# Reading a Mixed Surface: A Nanobody Against a Kazal-Type Domain

The target is a Kazal-type serine protease inhibitor domain protein from Flavobacteriales. The binder is a nanobody, which meets it through three loops: CDR1, CDR2 and CDR3. Both chains are numbered sequentially from their first residue.

Target sequence: MKKLLIVLPILVFLGCKKKSDDNAACIDQSAINPNINCYALYDPVCGCDGVTYSNDCVAGSNGVIHFIKGTCN

Starting binder sequence: QVQLVESGGGLVQAGGSLRLSCAASRSVPIVYRVGWYRQAPGKQRELVADIGIFEATNYADSVKGRFTIARDNAKNTAYLQMNSLKPEDTAVYYCNAYVRLRGVEELWGQGTQVTVSS

A model of the two together, with the target as the first chain:
């Protein structure tokens, strides 16, 4: 309910397909922080966007709101 | 402003044990990797141990087998069990964590002194 349309700026080219949840349900744009220096340790997580991130900090810095352990399959 | 709060330090004889705790000063949505660094006088700060959000652990060689890191995600608290302490473990121990507040931030505790007497 609170999702608002804050994610609408992302031009989603509809019909694309890698992942059906291209919309902003997974990515919190206000949480994206390209300036954080995350640690380099490889401890991968699979984001709700279907993208593998090298670790939890990197996923978080890309705005991913939740993820699971391991690489995406 | 969120800060990390360490506790459990103190003076102990060689061979003894201490348990350090680290918690945020108030509730935070997510705590990513959290751990401890230590710094002895005249030495550089070094990683002791850390643990990821899914509990993958990492230890410095000098403490492996003696120290155990754990976390309680329901309490957003990390613990460092330090067994078989040696005088060379004497240092200020700093909690370090990456947390999600508005975005991801790196936080440091103010440090707790651990002194191991021979």
């Amino acid at each position: 309910m609170k999702k608002l349309l804050i994610v609408l700026p992302i031009l989603v080219f509809l019909g694309c397909k890698k992942k059906s949840d291209d919309n902003a349900a997974c990515i919190d744009q206000s949480a994206i922080n390209p300036n954080i220096n995350c640690y380099a340790l490889y401890d991968p997580v699979c984001g709700c966007d279907g993208v593998t991130y090298s670790n939890d900090c990197v996923a978080g810095s890309n705005g991913v709101i939740h993820f699971i352990k391991g690489t995406c399959n | 402003q969120v800060q990390l709060v360490e506790s459990g330090g103190g003076l102990v004889q060689a061979g003894g044990s201490l348990r350090l705790s680290c918690a945020a000063s108030r509730s935070v949505p997510i705590v990513y990797r959290v751990g401890w660094y230590r710094q002895a006088p005249g030495k550089q700060r070094e990683l002791v141990a850390d643990i990821g959000i899914f509990e993958a652990t990492n230890y410095a060689d000098s403490v492996k087998g003696r120290f155990t890191i754990a976390r309680d995600n329901a309490k957003n608290t990390a613990y460092l069990q330090m067994n078989s302490l040696k005088p060379e473990d004497t240092a200020v121990y700093y909690c370090n964590a990456y947390v999600r507040l508005r975005g991801v931030e790196e936080l440091w505790g103010q440090g707790t002194q651990v002194t191991v007497s021979s």

The chemical problem is variety at close quarters. The target offers greasy side chains (Val45, Phe67), an aromatic ring (Tyr39), acids (Asp28, Asp43, Asp56), a lysine (Lys69), and stretches of exposed backbone. A binder has to match each patch without spoiling its neighbor.

In the starting model, Tyr32 and Arg33 of CDR1 lie near the target's Asp56 and Tyr39. Ile53 and Phe54 of CDR2 cover Phe67 and its surroundings. In CDR3, Tyr98 sits among Ile36, Tyr39 and Cys57, Arg100 pairs with Asp28, and Val104 rests by Gly60 and Ser61.

Every structure and every verdict here comes from a prediction model's view of the interface; nothing was measured in a lab. Each trial mutates the incumbent, the best design so far.

## Trial 1: Gly52→Phe + Gly103→Tyr

Both mutations put an aromatic ring where there was no side chain. Gly52, in CDR2, only grazes the target's Asp43 and Asp56; Gly103, in CDR3, only grazes Ala31.

We are deciding which designs to keep. Should the Gly52→Phe + Gly103→Tyr variant bind the target worse than the incumbent?

Result: Yes, it is predicted to bind worse, so the incumbent stays. Phe52 does gain contact with Tyr39 and Leu41, and Tyr103 with Ala31 and Asn33. But the binder's Arg33 loses its contact with Leu41, its salt bridge with Asp43 and its backbone hydrogen bond to Asp56. Perhaps the added bulk displaces Arg33, though the pair can't be separated.

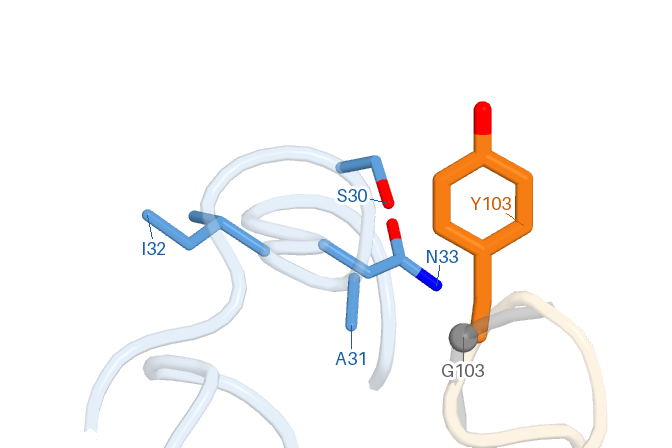
Close-up of Gly103→Tyr with the target's Ser30, Ala31, Ile32 and Asn33; the old side chain is gray, the new one orange and the target's residues blue. These views use one predicted model apiece and draw its polar contacts as dashes; a bond that most other predictions lack is treated as absent in the text.

## Trial 2: Val104→Tyr + Glu105→Trp

These neighbors sit late in CDR3. Val104 packs against the target's Gly60 and Ser61, and its backbone hydrogen-bonds to Asn33. Glu105 makes only slight contact with Ile36.

I'm worried that Val104→Tyr + Glu105→Trp might wreck binding. Should I be?

Result: Yes, binding is predicted to be far worse, and the incumbent stays. The model finds no placement it trusts, so there are no new contacts to read. One plausible reason is size: two large rings replace smaller side chains in a close-packed spot.

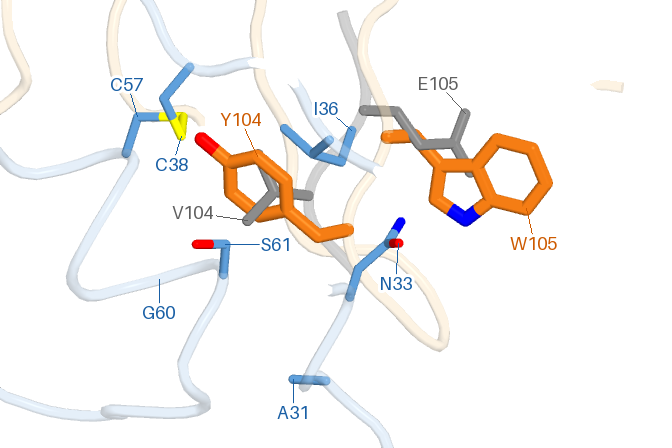
Close-up of Val104→Tyr + Glu105→Trp with the target's Ala31, Asn33, Ile36, Cys38, Cys57, Gly60 and Ser61.

## Trial 3: Ala56→Arg + Tyr98→Leu

Ala56, in CDR2, lightly touches the target's Asp43. Tyr98, in CDR3, packs on Ile36, Tyr39 and Cys57, and its side chain hydrogen-bonds to the backbone of Asn37.

Would you call the Ala56→Arg + Tyr98→Leu variant a gain or a loss for binding?

Result: Seemingly a loss, and a large one by prediction; the incumbent stays. Again the interface isn't resolved well enough to list contacts. Leucine is greasy but has neither a ring nor a hydroxyl, which may leave the spot by Tyr39 poorly filled. Arg56 could also share the blame.

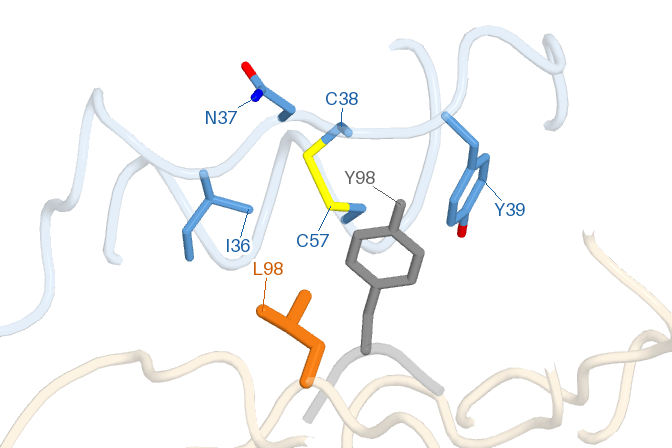
Close-up of Tyr98→Leu with the target's Ile36, Asn37, Cys38, Tyr39 and Cys57.

## Trial 4: Phe54→Leu + Val104→Leu

Phe54, in CDR2, spreads over the target's Val45, Phe67, Ile68 and Lys69. Val104 keeps the role described in Trial 2. Both become leucine.

Should we expect the Phe54→Leu + Val104→Leu variant to bind worse than the incumbent?

Result: Yes, far worse by prediction, so the incumbent stays. No reliable new contacts emerge. Position 54 loses its flat ring while position 104 gains bulk, and either change might hurt; this trial can't say which does.

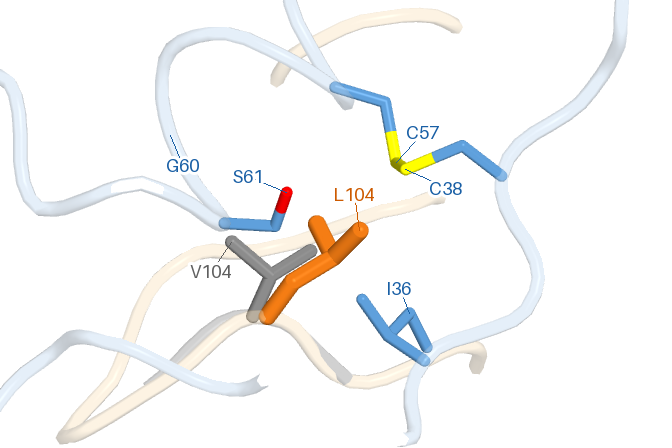
Close-up of Val104→Leu, with the variant laid onto the earlier design's pose, and the target's Ile36, Cys38, Cys57, Gly60 and Ser61.

## Trial 5: Arg102→His

Arg102 sits near the tip of CDR3 and makes only slight contact with the target's Ser30 and Ala31. Histidine is shorter and usually carries less positive charge.

I'm worried that Arg102→His might wreck binding. Should I be?

Result: No, it is predicted to improve binding, and this variant becomes the incumbent. His102 touches the same two residues just as lightly, while the binder's Tyr98 adds contact with Cys38. That is a small change, and the contacts don't really explain the gain.

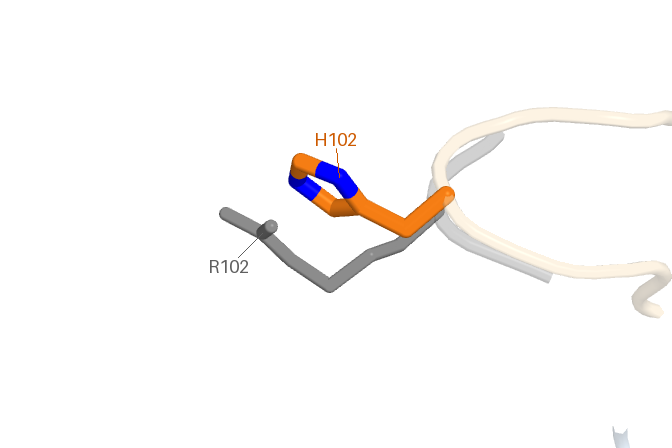
Close-up of Arg102→His, where no target residue is close enough to be drawn.

## Trial 6: Tyr32→Lys + Asn58→Tyr

Tyr32, in CDR1, packs on the target's Asp56, Gly60 and Phe67. Asn58, in CDR2, brushes Leu41.

Is the Tyr32→Lys + Asn58→Tyr variant a gain or a loss for binding, in your view?

Result: Seemingly a loss, predicted to be large; the incumbent stays. The model offers no dependable arrangement of the new side chains. Lysine could in principle attract Asp56, but it gives up the ring that lay against Phe67, which may cost more. Tyr58 is untested alone.

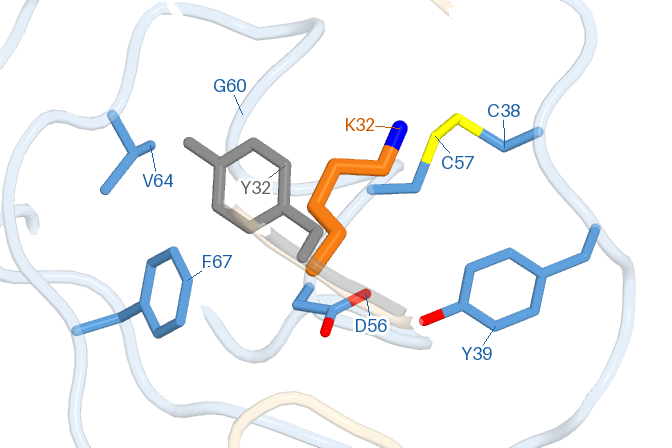
Close-up of Tyr32→Lys, with the variant laid onto the earlier design's pose, and the target's Cys38, Tyr39, Asp56, Cys57, Gly60, Val64 and Phe67.

## Trial 7: Phe54→Trp + Tyr98→Phe

Phe54 still covers Val45, Phe67, Ile68 and Lys69. Tyr98 packs on Ile36, Cys38, Tyr39 and Cys57, and its side chain hydrogen-bonds to the backbone of Asn37. Phenylalanine would keep the ring but drop the hydroxyl that makes this bond.

We can keep only some designs. Should the Phe54→Trp + Tyr98→Phe variant bind worse than the incumbent?

Result: No, it is predicted to bind better, and it becomes the incumbent. Trp54 packs on Val45, Phe67 and Lys69, and Phe98 on Ile36, Asn37, Cys38, Tyr39 and Cys57. His102 now packs on Ser30 and hydrogen-bonds to it, while Arg33 loses its salt bridge with Asp43 and its backbone bond to Asp56. Broad aromatic contact may outweigh those losses, but the two mutations aren't separated here.

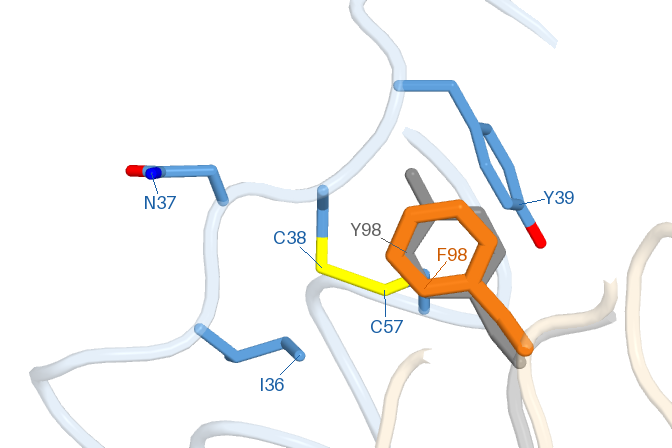
Close-up of Tyr98→Phe with the target's Ile36, Asn37, Cys38, Tyr39 and Cys57.

## Trial 8: Tyr32→Phe + Arg33→Leu

Tyr32 now packs on the target's Asp56, Cys57 and Phe67. Arg33 packs on Tyr39 and Leu41, and its backbone hydrogen-bonds to Tyr39.

I'm worried that Tyr32→Phe + Arg33→Leu might wreck binding. Should I be?

Result: Yes, binding is predicted to worsen, and the incumbent stays. Phe32 keeps all of Tyr32's contacts, but Leu33 reaches only Tyr39, and Phe98 loses Asn37 and Cys38. Leucine's shorter, uncharged side chain probably covers less here, though the mutations came together.

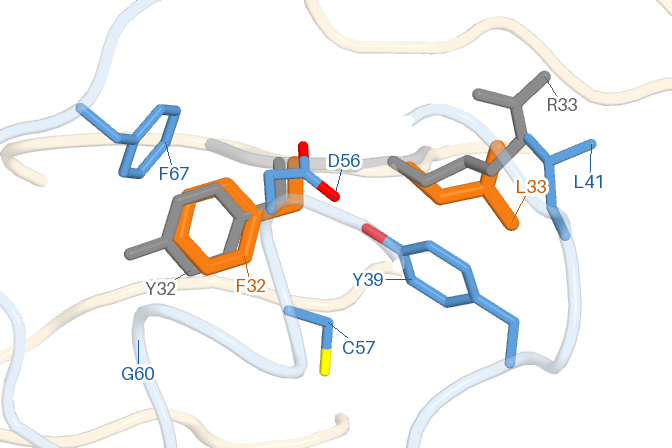
Close-up of Tyr32→Phe + Arg33→Leu with the target's Tyr39, Leu41, Asp56, Cys57, Gly60 and Phe67.

## Trial 9: Tyr32→Asp + Phe98→Tyr

Tyr32 packs on Asp56, Cys57 and Phe67. Phe98 sits among Ile36, Asn37, Cys38, Tyr39 and Cys57, and this mutation restores its earlier hydroxyl.

Would you judge the Tyr32→Asp + Phe98→Tyr variant a gain or a loss for binding?

Result: Seemingly a loss, and a large one by prediction; the incumbent stays. The new contacts can't be read with confidence. Asp32 would bring negative charge toward the target's own Asp56, a likely source of repulsion. Tyr98 served in earlier incumbents, but its share here is unknown.

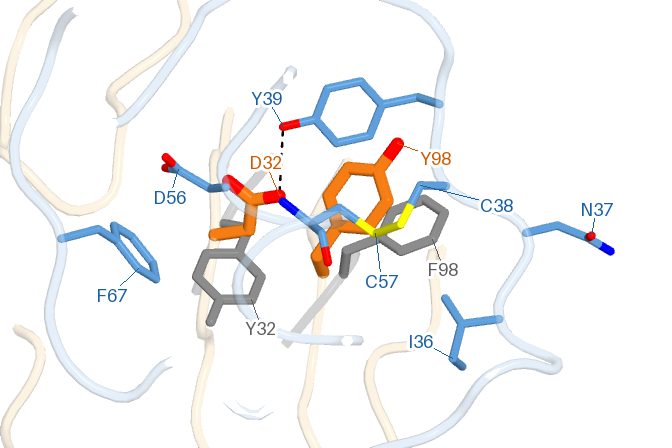
Close-up of Tyr32→Asp + Phe98→Tyr with the target's Ile36, Asn37, Cys38, Tyr39, Asp56, Cys57 and Phe67.

## Trial 10: Phe98→Ile + Arg100→Leu

Phe98 holds the five contacts just listed. Arg100, also in CDR3, now uses its side chain to hydrogen-bond to the backbone of the target's Val64.

Do we expect the Phe98→Ile + Arg100→Leu variant to bind worse than the incumbent?

Result: Yes, far worse by prediction, and the incumbent stays. No trustworthy interface comes back. The variant gives up a ring at 98 and a hydrogen-bonding side chain at 100; both losses are plausible causes, and they remain entangled.

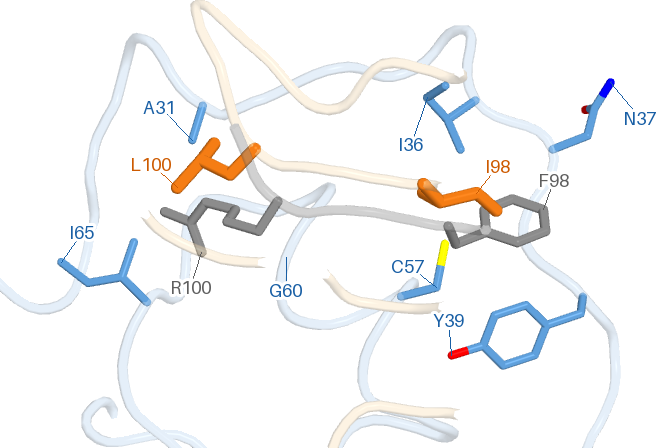
Close-up of Phe98→Ile + Arg100→Leu with the target's Ala31, Ile36, Asn37, Tyr39, Cys57, Gly60 and Ile65.

## Trial 11: Phe98→Val + Glu106→Met

Phe98 is mutated again, this time to the smaller valine. Glu106, near the end of CDR3, makes slight contact with the target's Ile36.

I'm worried that Phe98→Val + Glu106→Met might wreck binding. Should I be?

Result: Yes, binding is predicted to be far worse; the incumbent stays. The model leaves the new contacts unresolved. Valine is too small to cover what a phenylalanine ring covers, which may matter most, but Met106 isn't ruled out.

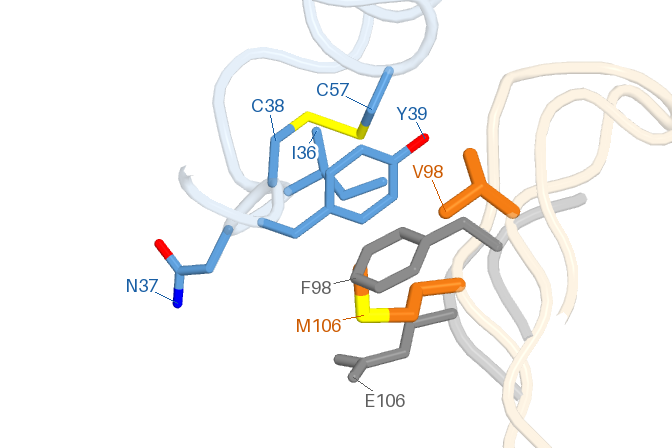
Close-up of Phe98→Val + Glu106→Met with the target's Ile36, Asn37, Cys38, Tyr39 and Cys57.

## Trial 12: Ile53→Leu + Phe98→Leu

Ile53, in CDR2, now touches the target's Asp56 and Phe67 only lightly. Phe98 keeps its five contacts. Leucine is closer to phenylalanine in size than valine is.

Is the Ile53→Leu + Phe98→Leu variant a gain or a loss, would you say?

Result: Seemingly a loss, again predicted to be large, and the incumbent stays. There is no settled pose to examine. The missing ring at 98 is a reasonable suspect, since Ile53→Leu is a mild change at a lightly used position, but the pair leaves doubt.

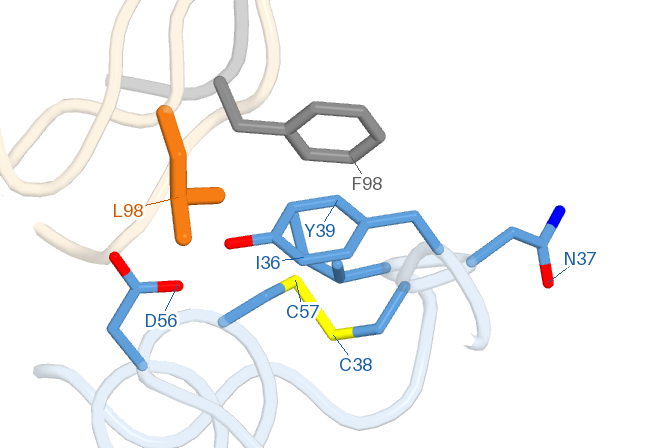
Close-up of Phe98→Leu with the target's Ile36, Asn37, Cys38, Tyr39, Asp56 and Cys57.

## Trial 13: Trp54→Phe

This single mutation returns position 54 to its original residue. Trp54 packs on the target's Val45, Phe67 and Lys69.

Should the Trp54→Phe variant bind worse than the incumbent?

Result: Yes, worse by prediction, so the incumbent stays. Phe54 contacts Val45, Phe67, Ile68 and Lys69; Arg33 regains its salt bridge with Asp43, and Ile53 its backbone bond to Asp56. Against that, His102 loses its hydrogen bonds to Ser30. The contact list is mixed, but tryptophan's larger ring may simply suit this greasy patch better.

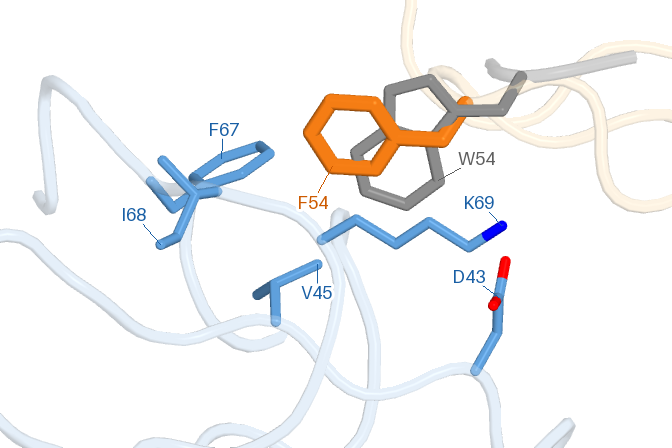
Close-up of Trp54→Phe with the target's Asp43, Val45, Phe67, Ile68 and Lys69.

## Trial 14: Tyr32→Phe + Ile53→Gln

Tyr32 packs on Asp56, Cys57 and Phe67. Ile53 lightly touches Asp56 and Phe67; glutamine would make it polar.

I'm worried that Tyr32→Phe + Ile53→Gln might wreck binding. Should I be?

Result: No, it is predicted to enhance binding, and it becomes the incumbent. Phe32 keeps the old contacts, Gln53 hydrogen-bonds to Asp56, and Arg100 adds a bond to the backbone of Ile65. His102 gives up some contact with Ser30. A polar side chain beside an acid makes sense, though the credit can't be divided.

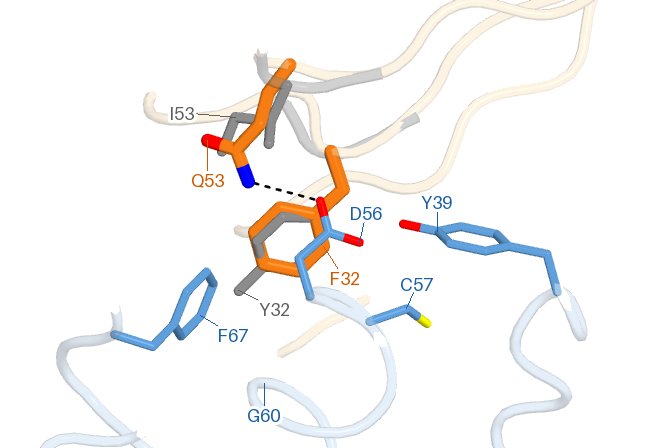
Close-up of Tyr32→Phe + Ile53→Gln with the target's Tyr39, Asp56, Cys57, Gly60 and Phe67.

## Trial 15: Arg100→Ile

The side chain of Arg100 now hydrogen-bonds to the backbone of both Val64 and Ile65 on the target.

Would Arg100→Ile be a gain or a loss for binding, in your view?

Result: Seemingly a loss; binding is predicted to be worse, and the incumbent stays. Ile100 only skims Ile65, and His102 loses its packing on Ala31. Isoleucine's side chain can't form hydrogen bonds, which probably explains much of the drop.

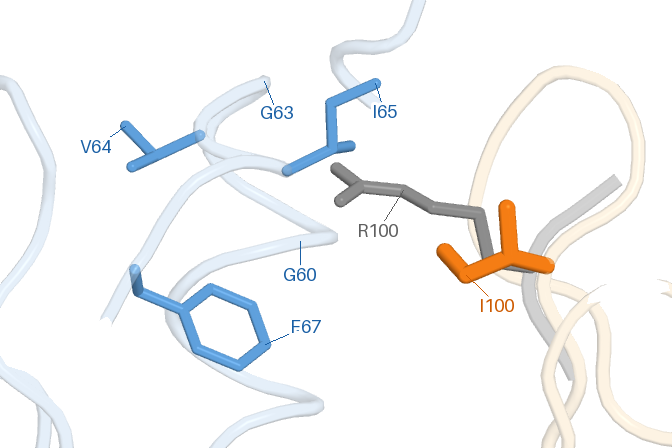
Close-up of Arg100→Ile with the target's Gly60, Gly63, Val64, Ile65 and Phe67.

## Trial 16: Phe32→Tyr + Glu105→Leu

Phe32 packs on Asp56, Cys57 and Phe67. Glu105 lightly touches Ile36.

Should we expect the Phe32→Tyr + Glu105→Leu variant to bind worse than the incumbent?

Result: Yes, far worse by prediction, and the incumbent stays. Yet Tyr32 and Leu105 touch the same residues as before, and the only listed loss is Arg100's bond to the backbone of Ile65. The contacts don't account for so large a fall, and the pair hides which mutation matters more.

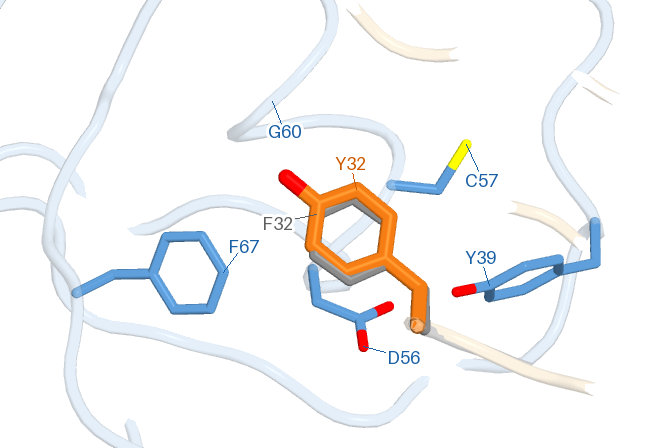
Close-up of Phe32→Tyr with the target's Tyr39, Asp56, Cys57, Gly60 and Phe67.

## Trial 17: Arg33→Pro

Arg33, in CDR1, packs on the target's Tyr39.

I'm worried that Arg33→Pro might wreck binding. Should I be?

Result: Yes, binding is predicted to be far worse, and the incumbent stays. No dependable contacts can be listed. Proline is short and rigid, so it probably can't cover Tyr39 as arginine's long side chain does.

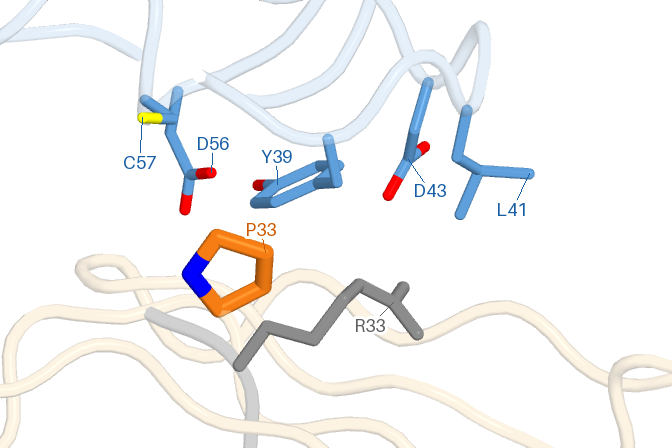
Close-up of Arg33→Pro with the target's Tyr39, Leu41, Asp43, Asp56 and Cys57.

## The best design

The overall best is the variant from Trial 14. It carries Tyr32→Phe, Ile53→Gln, Phe54→Trp, Tyr98→Phe and Arg102→His, and is predicted to bind far better than the start.

Final binder sequence: QVQLVESGGGLVQAGGSLRLSCAASRSVPIVFRVGWYRQAPGKQRELVADIGQWEATNYADSVKGRFTIARDNAKNTAYLQMNSLKPEDTAVYYCNAFVRLHGVEELWGQGTQVTVSS

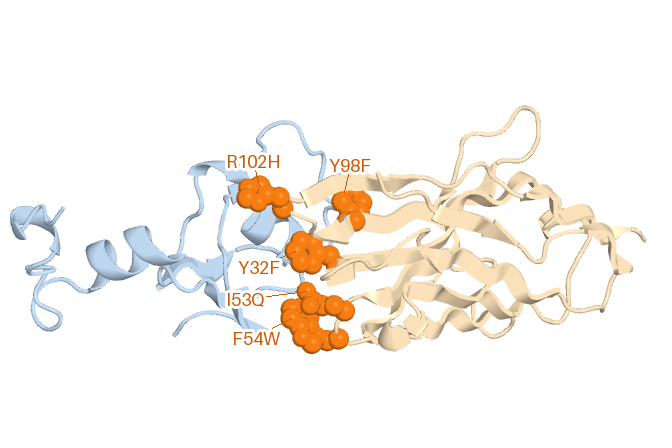
The whole final complex, with the target pale blue, the binder pale orange, and the side chains that differ from the start as orange spheres.

## What this target wants from a binder

The predictions favor an aromatic residue at 98, set among the target's Ile36, Asn37, Cys38, Tyr39 and Cys57. Every variant with leucine, isoleucine or valine there fell far behind, though each carried a second mutation. At 54, tryptophan is favored over phenylalanine beside Val45 and Lys69, and a single mutation supports that directly.

At 32, an aromatic ring suits the space by Asp56, Cys57 and Phe67. Lysine and aspartate both came with large predicted losses, in pairs; phenylalanine versus tyrosine remains unsettled. Glutamine at 53 can hydrogen-bond to Asp56, and appears only in the best design.

Arginine is worth keeping at 33, over Tyr39, and at 100, where it reaches the backbone of Val64 and Ile65. Histidine at 102 is favored over arginine for reasons the contacts leave unclear. Valine at 104 fits near Ile36 and Gly60, and larger replacements did poorly in combination.

What to avoid, then, is trading rings for smaller greasy side chains at 98, placing negative charge near Asp56, and swapping out the arginines at 33 and 100. New contacts alone are no guarantee either: in Trial 1 they arrived as Arg33 lost its own.